The target is a transcriptional regulator from Pseudoalteromonadaceae, or possibly one domain of it: MKNNALKKAINIFGDQTSLSKAIGCSQQNISYWLKTGKVAADKVIPLERATGIPRYEFRPDIFPDDNDNNKRAA

The starting binder is an antibody Fv with a heavy and a light chain: VH: QVQLVQSGAEVKKPGASVKVSCKASGYTFLDYNMNWVRQAPGQGLEWIGVILPFSGATWLDQKFKDRVTITVDKSTSTAYMELSSLRSEDTAVYYCARVLAYRREEIYWGQGTLVTVSS VL: EIVLTQSPATLSLSPGERATLSCRASESLNNDKSEFFNWFQQKPGQPPKLLIHAVSKLASGVPSRFSGSGSGTDFTLTISSLEPEDFAVYFCQQEQVKSVTFGGGTKVEIK

Predicted complex (target, then binder):
Amino acid sequence: MKNNALKKAINIFGDQTSLSKAIGCSQQNISYWLKTGKVAADKVIPLERATGIPRYEFRPDIFPDDNDNNKRAA
Amino acid sequence: QVQLVQSGAEVKKPGASVKVSCKASGYTFLDYNMNWVRQAPGQGLEWIGVILPFSGATWLDQKFKDRVTITVDKSTSTAYMELSSLRSEDTAVYYCARVLAYRREEIYWGQGTLVTVSS
Amino acid sequence: EIVLTQSPATLSLSPGERATLSCRASESLNNDKSEFFNWFQQKPGQPPKLLIHAVSKLASGVPSRFSGSGSGTDFTLTISSLEPEDFAVYFCQQEQVKSVTFGGGTKVEIK
């Protein structure tokens, strides 16, 4: 549902504070994104790097899952 | 091909420091976490800590937090682990290990660096 | 923090025998945590090698005589018929990004 990728990211780090440290933001930013359902565009790549969750799971409007070769090769 | 090449063996006296390097090649250094693990002779594996190279964020096991510093040099794709105030029980092989966070691809280990602490 | 306790410490067996290695977690692992439960093989003078990930999934190139199972607090590595190259030390591991825990190891040695 709404926020599934962000909730998974939080679970991977155990809490919002640890995730905010990993991606260079505040815990309040993460709380705000949970409320709005929309991660800031400039934090999507940091989130992917920190958690391994694909960028298109956070913001498909910016990073569409277009069935690329990386998905098929994996 | 992915390679993690560590610095050579070290012999140290109690109270000294050691800095072990781990040079990565064959992959995008910023995309993967780097862990440090040690193994005393005849003993099990002991996790030391992790660094996320892209942000510099680190977490250390509680046992080591006052004596270990983990860093990276992004320009050379090299991770470092420095252990201070060495004791004889710090004698171990020290490994760096690259872990892929979500695809469960093979974990790659460095060849190990023997650090011997003796008077 | 999660503590992993392996048993037995040593398993003395002959080639062709079945090996059963146990790993117990100090707290129940749910789906997210069990996804990062792994088994490693280590031979003398070598770094560990990934054998099984996500409890039961074989790593690339690992023979089918290896299998993993378990849930909650109890996890098992099974080698259905020991080959000479299987005499080694085996570690369980639970991994999170900000912490990693290893079991103490089980040495599988030739009788």

The site is a patch of helices and adjoining loops. At the outset, the heavy CDR-H2 loop lies across target F13, K21, A22 and A50, CDR-H1 meets target R49, CDR-H3 reaches target G52 and P54, and light CDR-L3 sits by target I12 to S18. Residues are numbered sequentially along each chain, not by an antibody scheme.

All structures and effects here come from computation, and none from experiment. Each trial is compared with the template, the best design up to that point.

## Trial 1: light V97I

Light V97 rests against target I12 and F13. What does one more carbon do in V97I? Predicted binding is about the same, so the template stays. Isoleucine touches the same two residues, and its extra bulk apparently finds nothing new to hold.

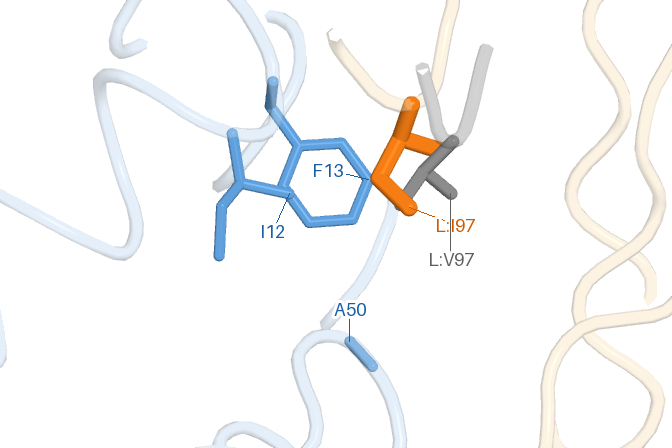
Light V97I near target I12, F13 and A50, with the old side chain gray, the new one orange and target residues blue. These views use one predicted model apiece and draw its polar contacts as dashes; the text follows the consensus of the predictions, so the two can differ.

## Trial 2: heavy L30W and N33A

Heavy L30 only grazes target R49, and heavy N33 is as loosely placed against target R49 and A50. What follows from enlarging one and trimming the other, with L30W and N33A? The predicted effect is neutral, and neither is kept. Tryptophan gets no better hold on the arginine, while alanine makes no lasting contact. Heavy Y102 picks up target I12 as heavy L52 loses target A50, so small changes may cancel.

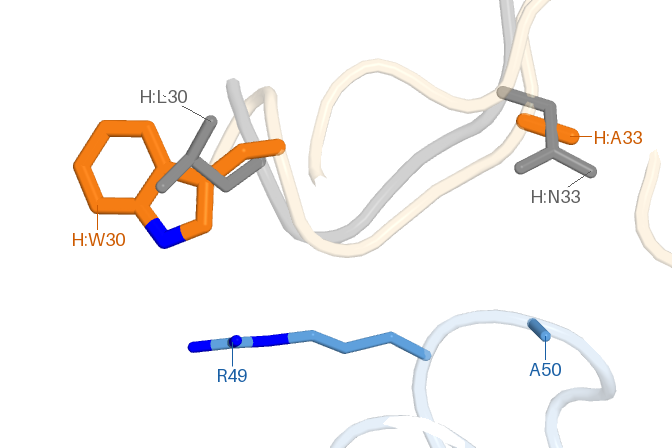
Heavy L30W and N33A with target R49 and A50.

## Trial 3: heavy Y102Q

The ring of heavy Y102 lies on target G52 and P54. How does a flexible amide compare, in Y102Q? The modelled interface is about as good as before, and tyrosine stays. Glutamine keeps target G52 and trades P54 for I53, suggesting that the ring is replaceable in this template.

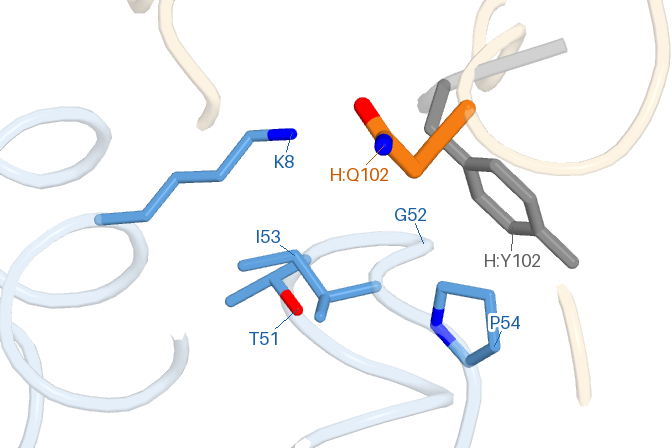
Heavy Y102Q with target K8, T51, G52, I53 and P54.

## Trial 4: heavy L52R

Heavy L52 sits among target F13, A22 and A50. What happens when L52R puts a long, charged side chain there? The variant is far less likely to bind, by the model, and is dropped. It cannot be placed reliably on the target. Probably this nonpolar patch offers too little room and no partner for the charge.

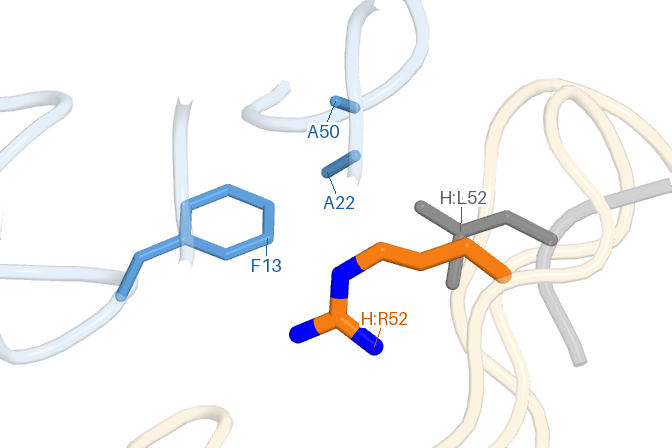
Heavy L52R with target F13, A22 and A50.

## Trial 5: heavy L30I

Heavy L30 is still just brushing target R49. Does moving its branch point, with L30I, matter? The modelled interface improves, and this becomes the template. Isoleucine now packs against the arginine. Since the much larger tryptophan did not, shape seems to count for more than size here.

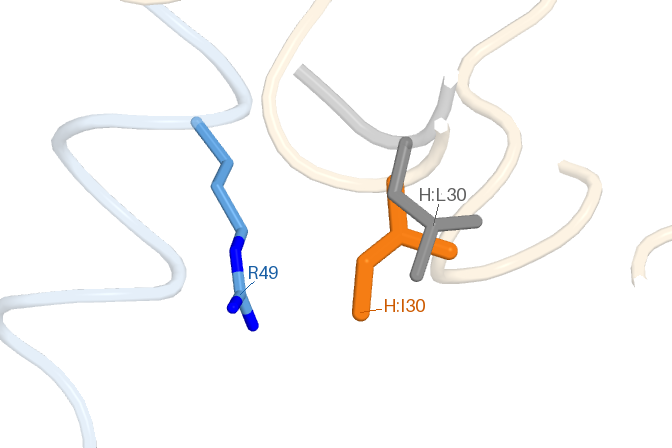
Heavy L30I beside target R49.

## Trial 6: heavy D31W and N33V

Heavy D31 forms a salt bridge with target R49, and in this template heavy N33 hydrogen-bonds to the backbone of target A50. How does the hydrophobic pair D31W and N33V fare? It is a much poorer predicted binder, with no dependable bound arrangement, and is set aside. Neither new side chain can reproduce the polar link it replaces, a likely cause, though the blame cannot be divided between them.

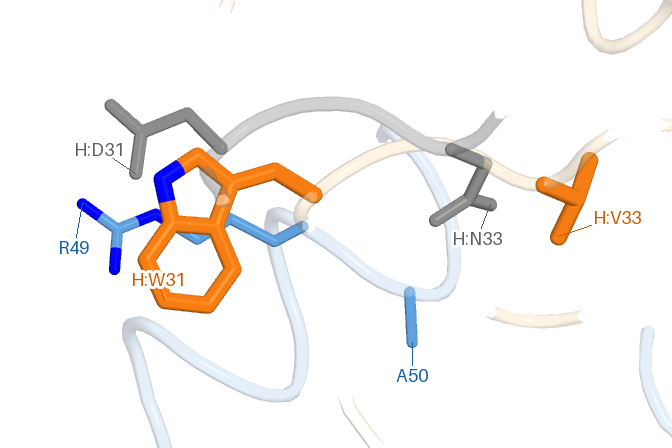
Heavy D31W and N33V with target R49 and A50.

## Trial 7: light V97A

Light V97 remains against target I12 and F13. What if V97A cuts it down to a methyl group? The design is predicted to bind more tightly and takes over as template. Alanine still touches target F13, and its backbone now hydrogen-bonds to that of target I12. Heavy L52, L100 and Y102 gain contacts with target F13, T51 and I12 respectively, although Y102 leaves target P54. The smaller side chain plausibly lets the loop settle closer, which valine and isoleucine would not allow.

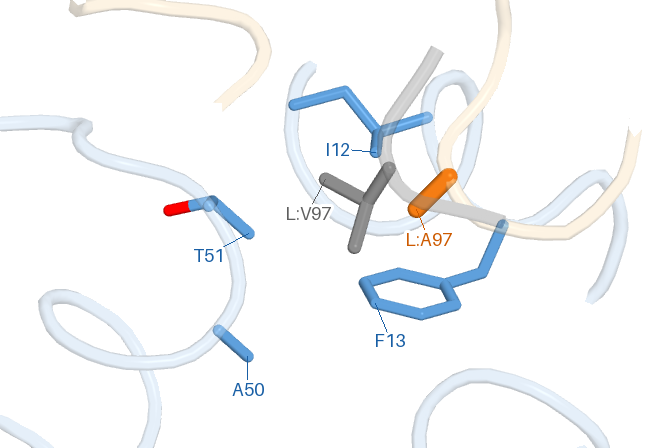
Light V97A with target I12, F13, A50 and T51.

## Trial 8: heavy A57V and light Q96R

Heavy A57 leans on target K21, while light Q96 hardly reaches target N11 and I12. What comes of enlarging both, with A57V and Q96R? The predicted effect is positive, and both enter the template.

Valine stays on target K21, and arginine hydrogen-bonds to both the side chain and backbone of target N11. Heavy Y102 leaves target I12 but regains P54 and bonds to target K8 and E57. Heavy F54 loses target P46, and heavy T58 its backbone bond to target K21. The new hydrogen bonds may outweigh these losses, but neither substitution is tested alone.

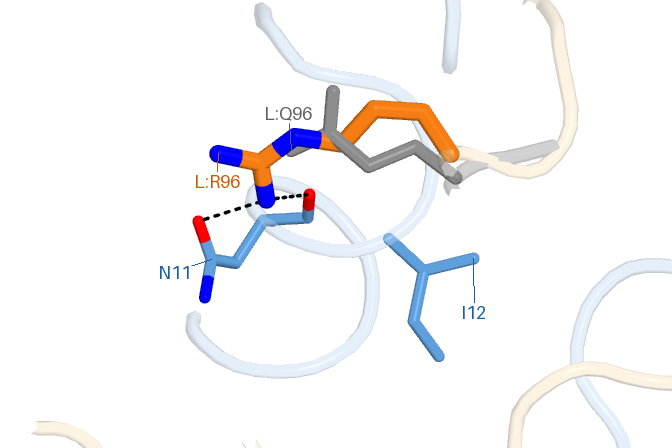
Light Q96R with target N11 and I12.

## Trial 9: heavy L52I and Y102R

Heavy L52 touches target F13 and A22. Heavy Y102 now hydrogen-bonds to target K8, E57 and the T51 backbone, and lies along target G52 to P54. What do L52I and Y102R do together? The modelled interface deteriorates sharply, and the template stands.

Isoleucine keeps the leucine's partners, but arginine retains only target G52, and the antibody shifts position. A new salt bridge from light E35 to target K8 does not compensate. Losing the tyrosine's network is a plausible cause, although the isoleucine may contribute.

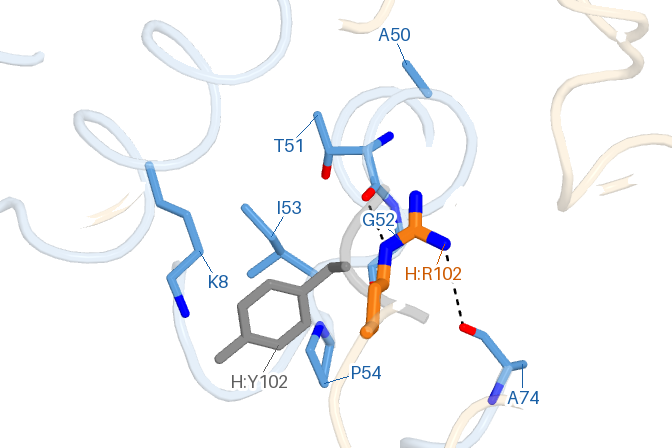
Heavy Y102R with target K8, A50 and T51 to P54.

## Trial 10: heavy F54Y and W59Q

Heavy F54 covers target R49 and A50, and heavy W59 spans target F13, S18, K21 and A22. How does the site respond to the more polar F54Y and W59Q? The variant is predicted to bind far more weakly and is discarded. No trustworthy complex emerges. Glutamine presumably cannot cover what tryptophan's broad ring does, but the added hydroxyl at heavy 54 could also interfere.

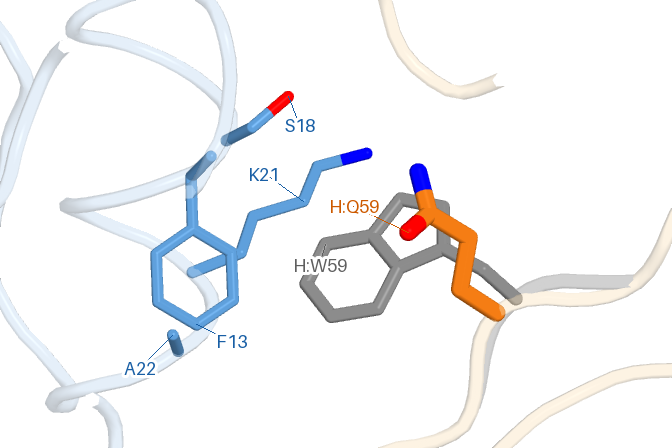
Heavy W59Q, laid onto the earlier design's pose, with target F13, S18, K21 and A22.

## Trial 11: heavy S55N and light D32N

Heavy S55 now makes only glancing contact with target A22, as does light D32 with target N11. What changes with two asparagines, S55N and D32N? The result is a better predicted binder, and it becomes the template.

Heavy N55 hydrogen-bonds to the backbone of target A22, perhaps through its longer reach, and light N32 settles against target N11. Heavy F54 recovers target P46 and heavy T58 its bond to target K21. In exchange, heavy L52 loses target F13, and light R96 keeps only its backbone bond to target N11.

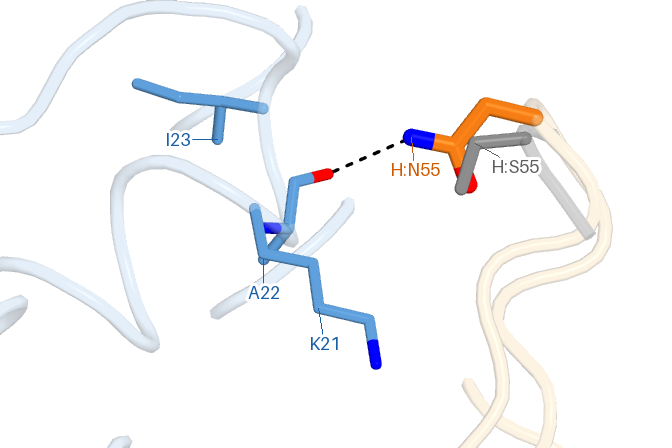
Heavy S55N with target K21, A22 and I23.

## Trial 12: heavy N33W and light K98R

Heavy N33 bonds to the backbone of target A50. Light K98 forms a salt bridge with target D15, hydrogen-bonds to target S18 and rests on target F13. What is the effect of the bulkier N33W and K98R? It is strongly negative in the prediction, and both are rejected.

Tryptophan reaches target I12 and F13 but gives up the A50 bond. Arginine, despite its similar charge, abandons target D15 and S18 for the I12 backbone. Heavy L100 and A101 also lose contacts, so either larger residue may be disturbing the fit.

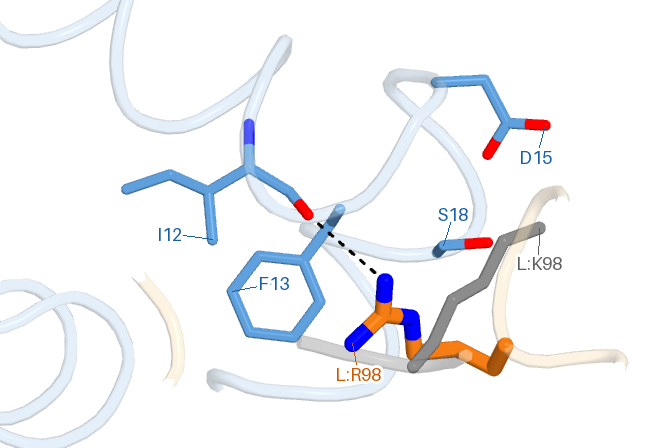
Light K98R with target I12, F13, D15 and S18.

## Trial 13: heavy L100P and light F36L

Heavy L100 lies on target T51 and G52, and light F36 on target N11 and I12. Where do the smaller L100P and F36L lead? The design is less likely to bind, by the model, so the template holds. Proline has no stable contact, and leucine keeps only target I12. The lost packing probably outweighs a new backbone bond from light N32 to target N11.

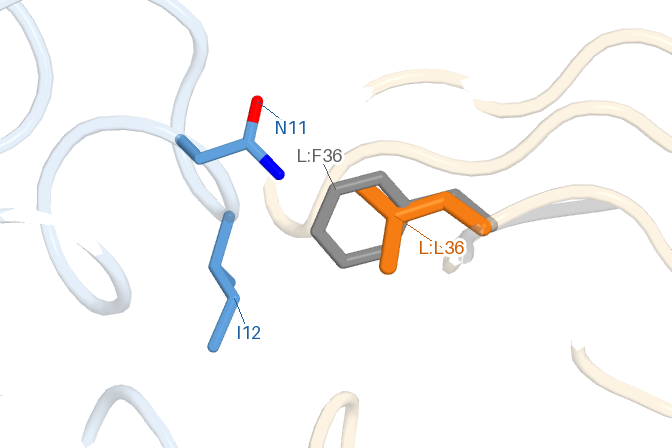
Light F36L with target N11 and I12.

## Trial 14: heavy L52M

Heavy L52 now packs only against target A22. How does the longer, unbranched side chain of L52M do? Predicted binding is weaker, and leucine stays. Methionine adds target A50, but heavy T58 loses its backbone bond to target K21. The added contact may come at the price of nudging the loop.

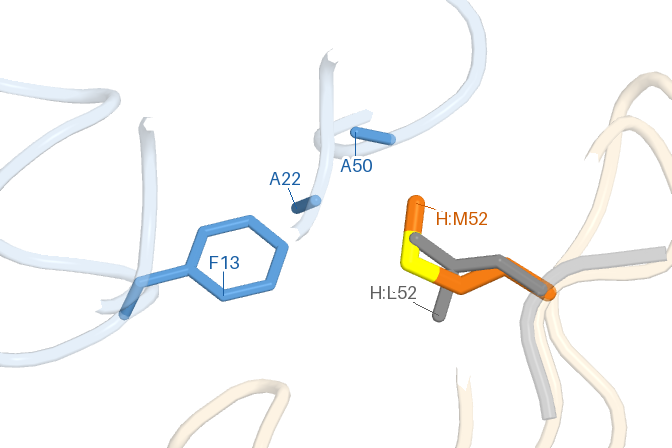
Heavy L52M with target F13, A22 and A50.

## Trial 15: heavy N55S

Heavy N55 hydrogen-bonds to the backbone of target A22. What happens if N55S restores serine while light N32 remains? The modelled interface deteriorates, so asparagine is retained. Serine scarcely reaches target A22, and heavy F54 slips off target P46. This isolates a contribution from heavy N55, probably its hydrogen bond, while leaving that of light N32 unknown.

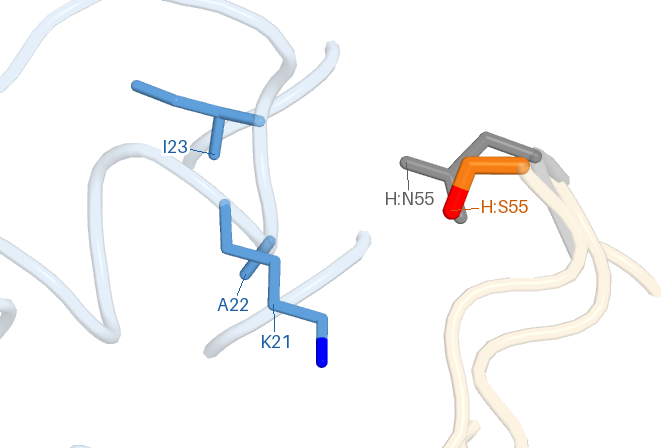
Heavy N55S with target K21, A22 and I23.

## Trial 16: heavy L52M and light A97F

Heavy L52 touches target A22, and light A97 touches target I12 and F13 while bonding to the I12 backbone. What does L52M do in company with A97F? The pair makes a poorer predicted binder and is not kept.

Methionine again adds target A50. Phenylalanine preserves the backbone bond and the F13 contact, but light R96 loses its bond to target N11, and light K98 its packing on target F13 and S18. The ring may crowd its neighbours, though L52M is already unfavorable alone.

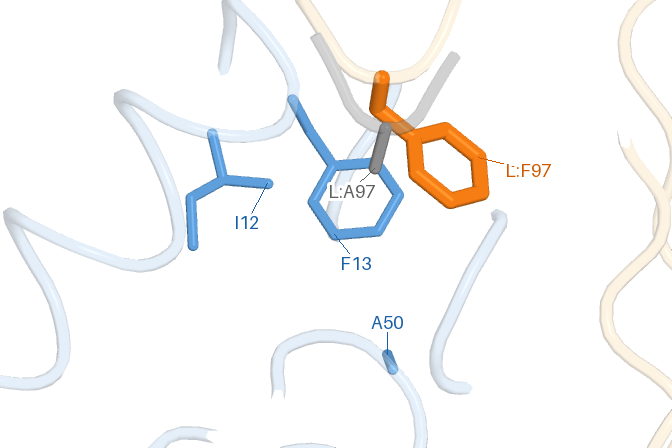
Light A97F with target I12, F13 and A50.

## Trial 17: heavy N55D and Y102A

Heavy N55 bonds to the target A22 backbone, while heavy Y102 engages target K8, I12, T51 to P54 and E57. What results from N55D and Y102A? The variant is far less likely to bind, by the model, and the template stays. No reliable placement is found. Aspartate lacks asparagine's hydrogen-bond donor, and alanine removes the ring and hydroxyl; either loss could be responsible.

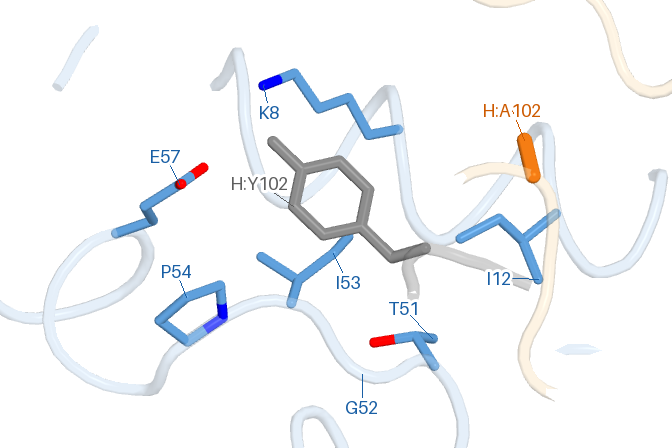
Heavy Y102A, laid onto the earlier design's pose, with target K8, I12, T51 to P54 and E57.

## What the target wants

The best design comes from trial 11 and carries heavy L30I, S55N and A57V with light D32N, Q96R and V97A. It is a far better predicted binder than the start, with a confidently modelled interface.

Its sequence is: VH: QVQLVQSGAEVKKPGASVKVSCKASGYTFIDYNMNWVRQAPGQGLEWIGVILPFNGVTWLDQKFKDRVTITVDKSTSTAYMELSSLRSEDTAVYYCARVLAYRREEIYWGQGTLVTVSS VL: EIVLTQSPATLSLSPGERATLSCRASESLNNNKSEFFNWFQQKPGQPPKLLIHAVSKLASGVPSRFSGSGSGTDFTLTISSLEPEDFAVYFCQQERAKSVTFGGGTKVEIK

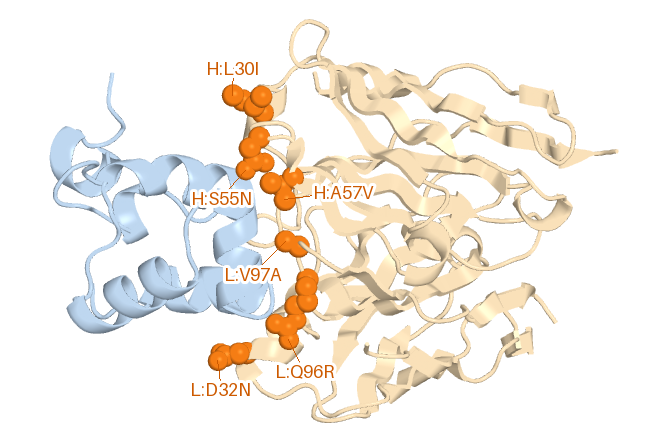
The whole final complex, with the target pale blue, the binder pale orange and side chains that differ from the start as orange spheres.

The predictions favor close fit over bulk. Single substitutions support isoleucine at heavy 30 against target R49, leucine at heavy 52 by target A22, asparagine at heavy 55 to bond with the A22 backbone, and a small alanine at light 97 beside target I12 and F13.

Other preferences rest on paired substitutions and are less certain. The predictions favor aromatic cover from heavy F54 over target P46, R49 and A50, and from heavy W59 over target F13, S18, K21 and A22, with further packing from heavy V57, heavy L100 and light F36. They also favor polar partners: heavy D31 for target R49, light K98 for target D15 and S18, heavy N33 for the target A50 backbone, and light R96 for target N11. Heavy Y102, replaceable at first, appears worth keeping once it bonds to target K8 and E57.

By the same predictions, avoid arginine or methionine at heavy 52, be wary of bulk at light 97, and do not trade established hydrogen bonds or salt bridges for larger side chains.